# Reading the interface between a nanobody and a Bacteroidota thioesterase

The target, a thioesterase from Bacteroidota: MKEFTSNITVQPEHIDYLQHVNNIQYVSWVQDIAIAHWEDAVTPTINKNYFWVLLEHHITYKKPGFLNDVIEVKTYIKENSGVTSKRIVEFYNKKTQTLLASSITTWCLFNQITKKPNRITPEIMNCFK

The starting binder, a nanobody (VHH): QVQLQESGGGLVQAGGSLRLSCTYSGQIFSIFRLGWFRQAPGKERETVATIYRSLDHPQYADAVKGRFTISRDNAKDTVYLEMNSLKPEDTAVYYCASRDLVNRPGYFDNWGQGTQVTVSS

The predicted pose of the binder on its target:
Amino acid sequence: MKEFTSNITVQPEHIDYLQHVNNIQYVSWVQDIAIAHWEDAVTPTINKNYFWVLLEHHITYKKPGFLNDVIEVKTYIKENSGVTSKRIVEFYNKKTQTLLASSITTWCLFNQITKKPNRITPEIMNCFK
Amino acid sequence: QVQLQESGGGLVQAGGSLRLSCTYSGQIFSIFRLGWFRQAPGKERETVATIYRSLDHPQYADAVKGRFTISRDNAKDTVYLEMNSLKPEDTAVYYCASRDLVNRPGYFDNWGQGTQVTVSS
């Protein structure tokens, strides 16, 4: 599966009272990069016909992030199984290449019209090759 | 609600450069994506460039690739459009817009008033 990468520069709004990136902020960024990868990979038609529901989120915090750090965020689909997709997201300090946090999420694909789970189609899978 | 205000439009000769600015305020943490759009007289409004508020992942319309650059400064709550190698066909009213995470994909629901860019031949 093709990797999607983006950068985040840590802003004051991301910092908690310990002077580190707030743990909840990483959870928000996992959702952001997942949506961005989807929107980058699929056509507008596919994007309007389907939506994803997060089922599970496991995140591990390894090292702190600091104000003005540039975080390199990497994501890829680990596996698809019927109606579900498992996604890896990893956060690196771009300068040092230190892993700051990592997550695995499980998402269910839904049909926008029927509002029911939908198998991940070959057309959708091909967008992520 | 998010409020958007554009500035930096004007008259410029073909081949010239211009920088547009858009300052956003209000419920800015709801912003997921920001963009520049343009509308020439008698034409439909079209996407020029978009960027995410948190992620550094810009996207461009084919007509402006290599000539325009979108960027943001989150410390100043501002998104920019650097326009180089301007052509008469770039003449339009340019709009800044934002999309909240919870809104429909592909739909921008907060819009500025627009700023005129006129490129003379």
């Amino acid at each position: 599966m093709k990797e999607f990468t983006s950068n985040i520069t840590v802003q004051p709004e991301h910092i908690d009272y310990l002077q580190h990136v707030n743990n909840i902020q990483y959870v928000s960024w996992v959702q952001d990069i997942a949506i961005a990868h989807w929107e980058d990979a699929v056509t507008p038609t596919i994007n309007k016909n389907y939506f994803w529901v997060l089922l599970e989120h496991h995140i591990t915090y390894k090292k702190p992030g600091f104000l003005n750090d540039v975080i390199e965020v990497k994501t890829y689909i680990k596996e698809n199984s019927g109606v579900t997709s498992k996604r890896i997201v990893e956060f690196y300090n771009k300068k040092t290449q230190t892993l700051l946090a990592s997550s695995i999420t499980t998402w269910c694909l839904f049909n926008q019209i029927t509002k029911k789970p939908n198998r991940i189609t070959p057309e959708i899978m091909n967008c992520f090759k | 609600q998010v409020q958007l205000q554009e500035s930096g439009g004007g008259l410029v000769q073909a081949g010239g450069s211009l920088r547009l600015s858009c300052t956003y305020s209000g419920q800015i943490f709801s912003i997921f994506r920001l963009g520049w759009f343009r509308q020439a007289p008698g034409k439909e409004r079209e996407t020029v460039a978009t960027i995410y508020r948190s992620l550094d992942h810009p996207q461009y319309a084919d007509a402006v690739k290599g000539r325009f650059t979108i960027s943001r400064d989150n410390a100043k709550d501002t998104v920019y459009l650097e326009m180089n190698s301007l052509k008469p066909e770039d003449t339009a009213v340019y709009y800044c817009a934002s999309r909240d995470l919870v809104n429909r994909p592909g739909y921008f629901d907060n819009w500025g008033q627009g700023t005129q860019v006129t490129v003379s031949s």

The site spans a target strand from Phe4 to Thr9, helical residues including Glu13, Asp32, Ala36 and Glu39, and a neighbouring patch around Asn47, Lys48 and Gln112. The starting binder lays its CDR2 loop along the strand and meets the acidic residues with arginines from CDR1, CDR2 and CDR3.

Every structure and outcome here comes from computation, not from an assay. Numbering runs sequentially along each chain, without an antibody scheme. Mutations are always in the binder, and each variant is built on and compared with the incumbent, the best design so far.

## Variant 1

After p.Ser54Ile + p.His57Leu + p.Leu101Arg, the binder is predicted to bind tighter, and it becomes the incumbent.

In CDR2, Ser54 only grazes the target, whereas Ile54 rests against target Ile8 and His14. Leu57 gives up the histidine's hydrogen bond to target Asp40 but keeps Phe4 and adds Ser6. In CDR3, the loosely engaged Leu101 becomes an arginine that forms a salt bridge with target Asp32 and a hydrogen bond to Ser28. Each mutation is chemically sensible, so none can claim the gain alone.

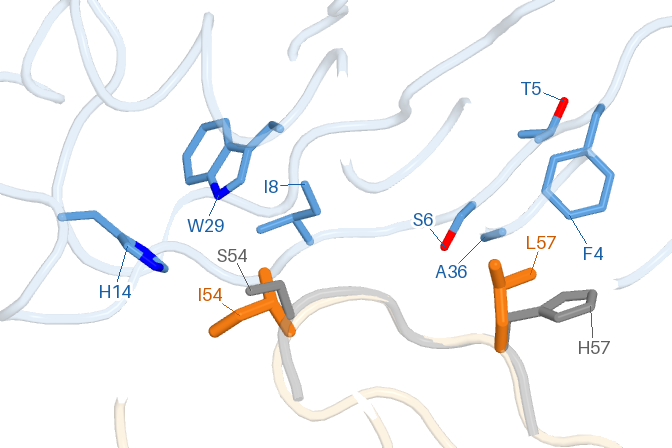
p.His57Leu and p.Ser54Ile near target Phe4, Ser6, Ile8 and His14, with old side chains gray, new ones orange and target residues blue. Here and below, any dashes link polar atoms that lie close in one sampled model; the text counts only contacts that most of the models share.

## Variant 2

The affinity of p.Tyr52Gly + p.Arg101Thr is estimated to be far below the incumbent's, so the incumbent stays.

The variant has no reliable pose from which to read contacts. Glycine removes the CDR2 tyrosine that covers target Ala36 and hydrogen-bonds to Glu39, while threonine cannot replace the charge facing target Asp32. Either loss could matter.

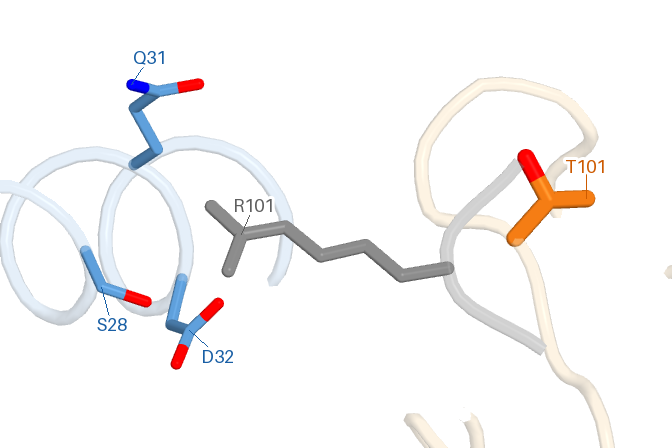
p.Arg101Thr, laid onto the incumbent's pose, near target Ser28, Gln31 and Asp32.

## Variant 3

Relative to the incumbent, p.Ile54His + p.Leu55Lys + p.Leu57Val greatly weakens the predicted association and is set aside.

Again the pose is uncertain. In the incumbent, Leu55 nestles among target Ser6, Ile8, Asp32 and Ile33, flanked by binder Ile54 and Leu57. Making this nonpolar cluster more polar and shortening one member plausibly spoils its fit.

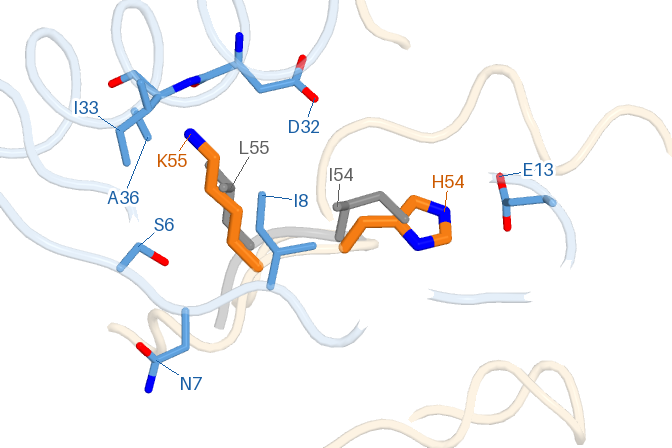
p.Leu55Lys and p.Ile54His, laid onto the incumbent's pose, near target Ile8, Glu13, Asp32 and Ile33.

## Variant 4

Placed in the incumbent, p.Tyr52Leu + p.Leu57Phe shifts modelled binding unfavorably and is not kept.

Leu52 has no hydroxyl to offer target Glu39 and only brushes Ala36. Phe57 still meets target Phe4 but leans on Asp40 instead of Ser6. The lost tyrosine contacts are a likely cost, although the phenylalanine may contribute.

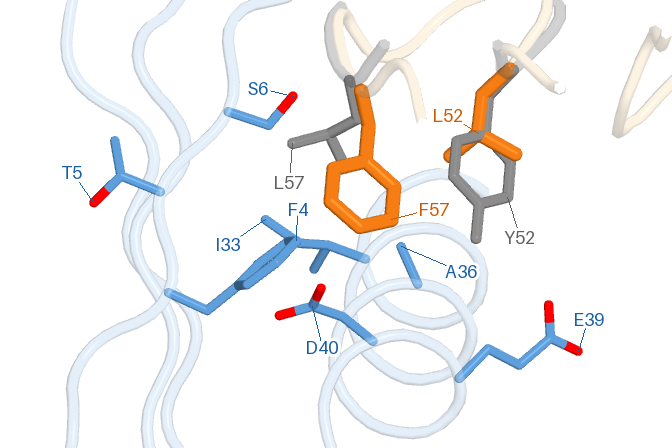
p.Leu57Phe and p.Tyr52Leu near target Phe4, Ser6, Ala36, Glu39 and Asp40.

## Variant 5

The p.Phe29Ser + p.Asp56Glu variant looks like a better binder in the prediction and takes over as incumbent.

Like the aspartate, Glu56 in CDR2 hydrogen-bonds to target Ser6 through backbone and pairs its main chain with that of Asn7. Longer by a methylene, it also bonds to target Thr9, including its backbone. In CDR1, Ser29 gives up the phenylalanine's contact with target Glu13. Meanwhile binder Arg104 engages the backbone of target Asn47 and Lys48. The added hydrogen bonds may outweigh the lost packing.

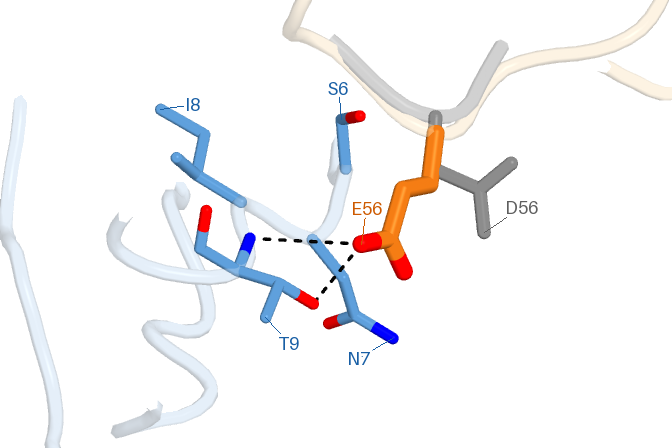
p.Asp56Glu beside target Ser6, Asn7, Ile8 and Thr9.

## Variant 6

My guess from the modelling is that p.Phe32Gly + p.Pro58Thr strengthens binding, and this variant becomes the incumbent.

Removing the CDR1 phenylalanine forfeits packing against target Asp32 and Ile35, and position 58 in CDR2 has no lasting contact before or after. Binder Pro105 gains target Trp38, but Ile54 leaves target His14, Gln59 leaves target Asp40 and Arg101 leaves target Ser28. The contacts do not explain this gain well.

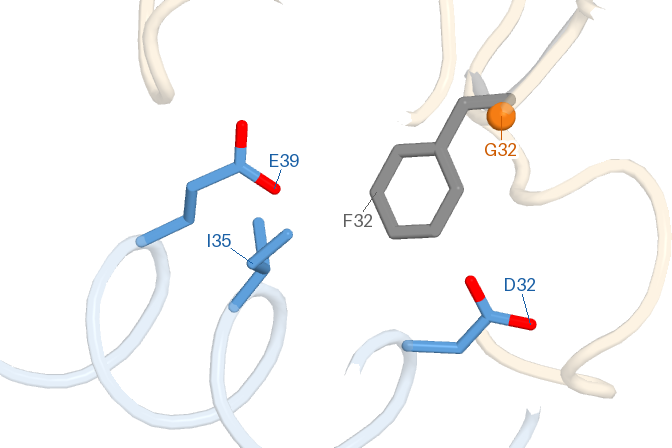
p.Phe32Gly near target Asp32, Ile35 and Glu39.

## Variant 7

After p.Arg33Tyr + p.Arg101Tyr + p.Arg104Asn, the binder is expected to bind far more loosely, so the incumbent stands.

In CDR1, Tyr33 hardly reaches target Glu39, with which the arginine forms a salt bridge. Tyr101 hydrogen-bonds to target Asp32 but brings no charge. Asn104 loses the arginine's bonds to target Asn47, Lys48 and Gln112. Stripping so much positive charge from a binder facing an acidic surface is probably costly.

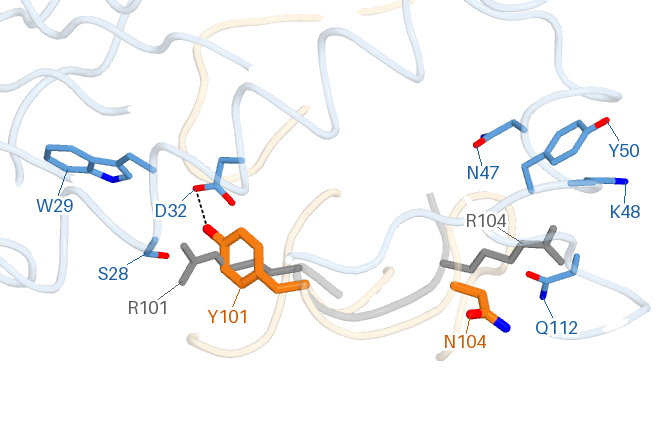
p.Arg101Tyr and p.Arg104Asn near target Asp32, Asn47, Lys48 and Gln112.

## Variant 8

For p.Arg53Lys + p.Leu55Ser + p.Arg101His, estimated affinity is much lower than the incumbent's, and the variant is dropped.

No dependable pose emerges. Lysine could in principle preserve the CDR2 salt bridge to target Glu13, but serine offers little to pack against target Ile8, and a mostly neutral histidine is a poor charge partner for target Asp32. Their separate effects are unknown.

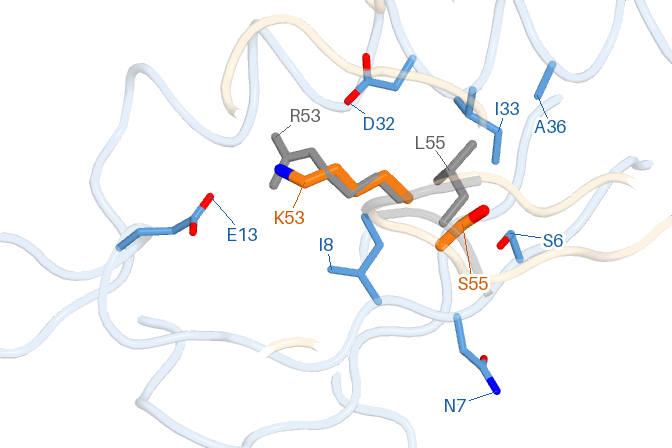
p.Leu55Ser and p.Arg53Lys, laid onto the incumbent's pose, near target Ser6, Ile8, Glu13 and Asp32.

## Variant 9

Against the incumbent, p.Arg104His + p.Gly106Ile weakens the computed association and is not carried forward.

Both positions lie in CDR3. His104 makes none of the arginine's contacts. Ile106 leans on target Asn47 and Lys48 but lacks the glycine's backbone hydrogen bond to Glu39, and binder Pro105 slips off target Ile35 and Trp38. The loop appears to sit less well.

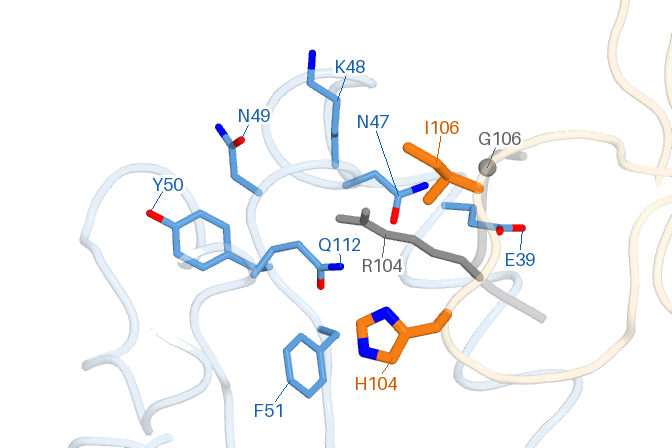
p.Arg104His and p.Gly106Ile near target Glu39, Asn47, Lys48 and Gln112.

## Variant 10

Introducing p.Ile54Arg + p.Arg101Val + p.Pro105Leu shifts predicted binding sharply for the worse, and the incumbent remains.

Arg54 takes over the salt bridge to target Asp32 from position 101, but abandons Ile8. Leu105 touches target Gln112 in place of the proline's seat on Ile35, Trp38 and Glu39. Binder Arg53 also loses target Glu13. Supplying the charge from another loop does not rescue this combination.

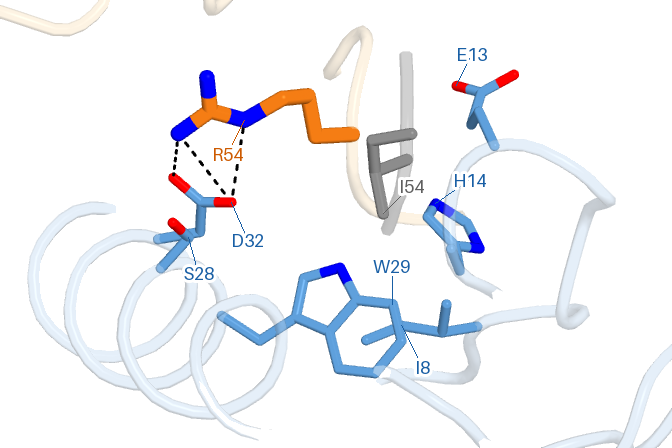
p.Ile54Arg near target Ile8, Glu13, Trp29 and Asp32.

## Variant 11

In the model, p.Glu56Asp + p.Leu57His + p.Pro105Asp looks like a worse binder than the incumbent, which is retained.

Positions 56 and 57 revert to their starting residues. Asp56 bonds well to target Ser6 and Asn7 but misses Thr9, and His57 trades target Ser6 for Asp40. Asp105 loses the proline's packing, while binder Arg104 releases the backbone of target Asn47 and Lys48. The CDR3 disturbance could matter as much as the reversions.

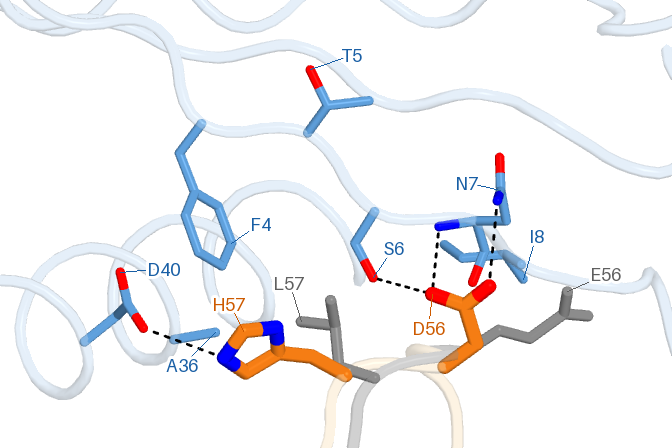
p.Glu56Asp and p.Leu57His near target Phe4, Ser6, Asn7 and Asp40.

## Variant 12

Going by the prediction, my guess is that p.Arg33His + p.Ile54Leu greatly weakens binding, so neither mutation is kept.

His33 holds target Glu39 by a hydrogen bond instead of a salt bridge. Leu54 moves from target Ile8 to His14, and binder Glu56 loses the backbone of target Thr9. Both charge and side-chain branching may count here.

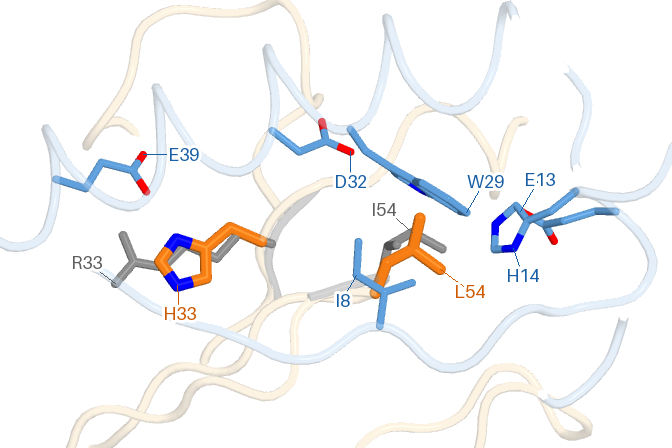
p.Ile54Leu and p.Arg33His near target Ile8, His14 and Glu39.

## Variant 13

After p.Tyr52Phe + p.Tyr107Trp, the binder is predicted to bind much more loosely, leaving the incumbent in place.

Phe52 still covers target Ala36 but cannot hydrogen-bond to Glu39, and binder Arg33 stops packing against that glutamate. In CDR3, Tyr107 only skims target Asn47 and Lys48, and Trp107 makes no lasting contact. This suggests that the hydroxyl at 52 matters, though the tryptophan could also disturb its loop.

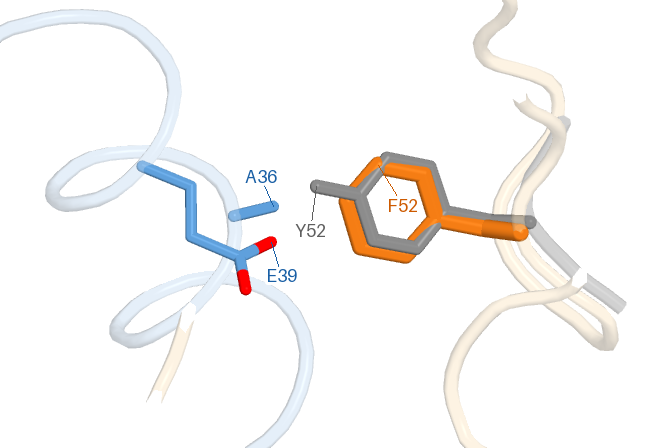
p.Tyr52Phe near target Ala36 and Glu39.

## Variant 14

The p.Arg53Leu + p.Leu55Trp variant's estimated affinity falls far short of the incumbent's, and it is discarded.

Leu53 loses the salt bridge to target Glu13. Trp55 touches more of the target than leucine does, adding Trp29, Ile33 and Val73, but binder Glu56 and Leu57 lose contacts along the target strand. The large ring may wedge CDR2 out of position, so more contact need not mean a better fit.

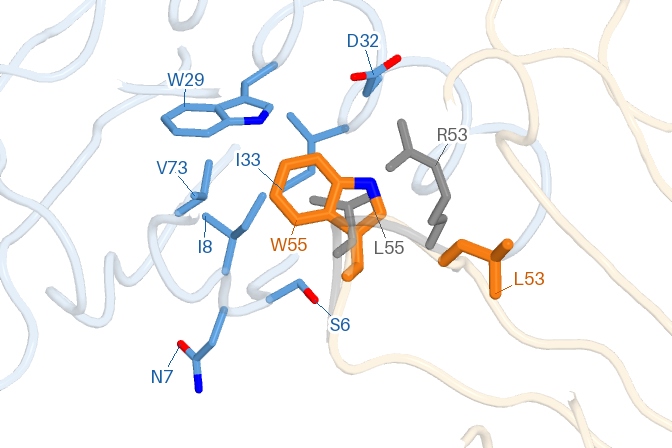
p.Leu55Trp and p.Arg53Leu near target Ile8, Trp29, Ile33 and Val73.

## Variant 15

Compared with the incumbent, p.Glu56Ser + p.Arg99His weakens the modelled association and is not adopted.

Ser56 preserves the backbone bonds to target Ser6 and Asn7 but, like aspartate, misses Thr9. In CDR3, His99 loses the arginine's salt bridge to target Glu39. Both replacements seem too short for the original partners.

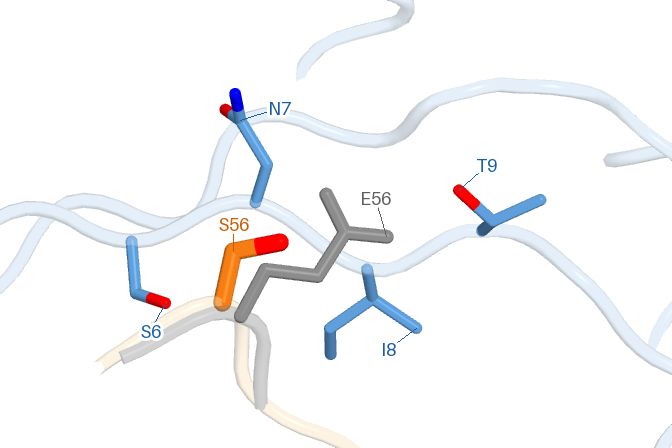
p.Glu56Ser beside target Ser6, Asn7, Ile8 and Thr9.

## Variant 16

Placed in the incumbent, p.Tyr52Arg + p.Leu55Ile shifts computed binding very unfavorably, and the incumbent holds.

Arg52 keeps target Ala36 and forms a salt bridge with Glu39, but binder Arg33 and Arg99 already serve that carboxylate, so the newcomer may crowd them. Ile55 exchanges target Ser6 for Ile33, and binder Ile54 comes off target Ile8. The CDR2 packing may be sensitive even to an isomer.

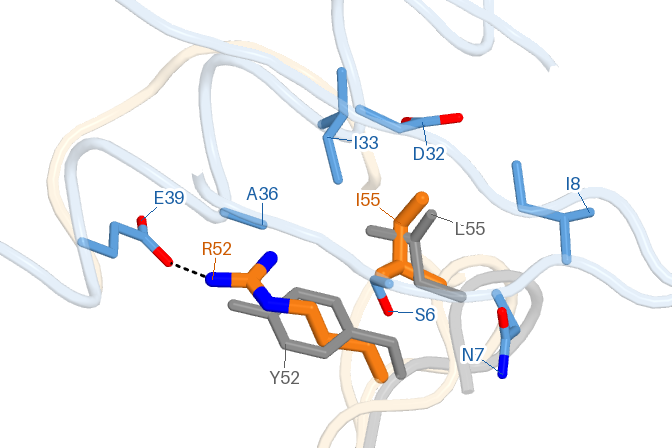
p.Leu55Ile and p.Tyr52Arg near target Ser6, Ile8, Ile33, Ala36 and Glu39.

## Variant 17

The p.Arg101Gly + p.Gly106Pro variant looks like a far worse binder in the prediction and is set aside.

Gly101 leaves target Asp32 without its salt bridge. Pro106 rests on target Asn47 and Lys48, but proline has no backbone NH to donate, and the bond to Glu39 disappears. Binder Arg104 also lets go of the target backbone.

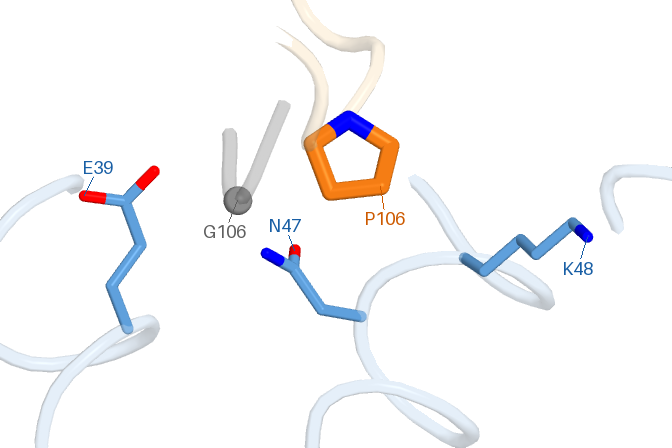
p.Gly106Pro near target Glu39, Asn47 and Lys48.

## Variant 18

My guess from the computed result is that p.Arg101Tyr + p.Gly106His weakens binding greatly, so the incumbent is unchanged.

Tyr101 merely lies against target Asp32, and binder Arg53 loses target Glu13. His106 meets target Asn47 and, like isoleucine and proline, forfeits the backbone bond to Glu39. Any side chain here may push the loop off that glutamate.

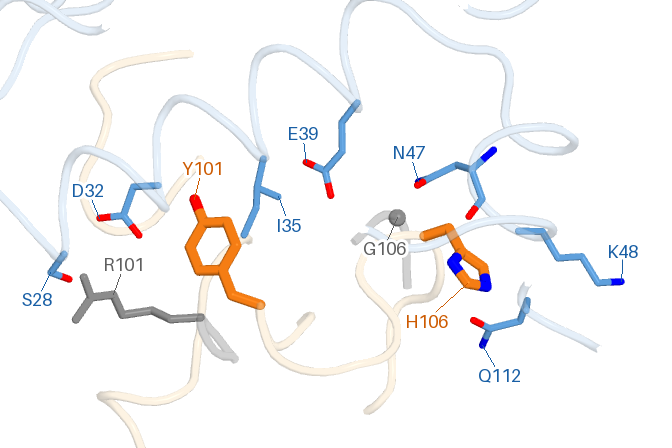
p.Arg101Tyr and p.Gly106His near target Asp32, Glu39 and Asn47.

## What this target wants from a binder

The best design is variant 6, carrying p.Phe29Ser + p.Phe32Gly + p.Ser54Ile + p.Asp56Glu + p.His57Leu + p.Pro58Thr + p.Leu101Arg. It is predicted to bind far better than the start, with a confidently modelled interface.

Its sequence: QVQLQESGGGLVQAGGSLRLSCTYSGQISSIGRLGWFRQAPGKERETVATIYRILELTQYADAVKGRFTISRDNAKDTVYLEMNSLKPEDTAVYYCASRDRVNRPGYFDNWGQGTQVTVSS

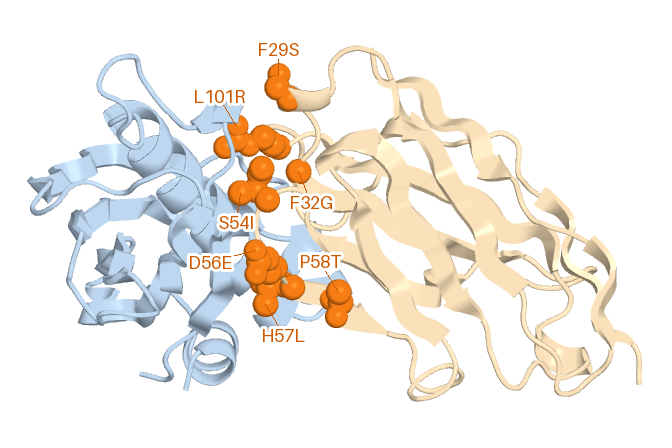
The whole final complex, with the target pale blue, the binder pale orange and side chains that differ from the start as orange spheres.

Because mutations always come in groups, preferences at single positions are inferences. The predictions favor arginines facing the target's acidic residues: binder Arg33 and Arg99 for Glu39, Arg53 for Glu13, and Arg101 for Asp32. Binder Tyr52 adds a ring over target Ala36 and a hydroxyl for Glu39.

Along the target strand, they favor medium-sized aliphatic side chains, with binder Ile54 and Leu55 on target Ile8 and Leu57 on target Phe4 and Ser6. Between them, Glu56 pairs with the strand's backbone and is long enough to reach target Thr9. In CDR3, they favor Arg104 for target Asn47, Lys48 and Gln112, Pro105 against target Ile35 and Trp38, and a glycine at 106 whose backbone can meet target Glu39. The binder's original phenylalanines at 29 and 32 appear dispensable.

The predictions disfavor neutralizing the arginines, replacing Tyr52, putting polar or oversized residues at 54 and 55, shortening Glu56, and altering Pro105 or Gly106.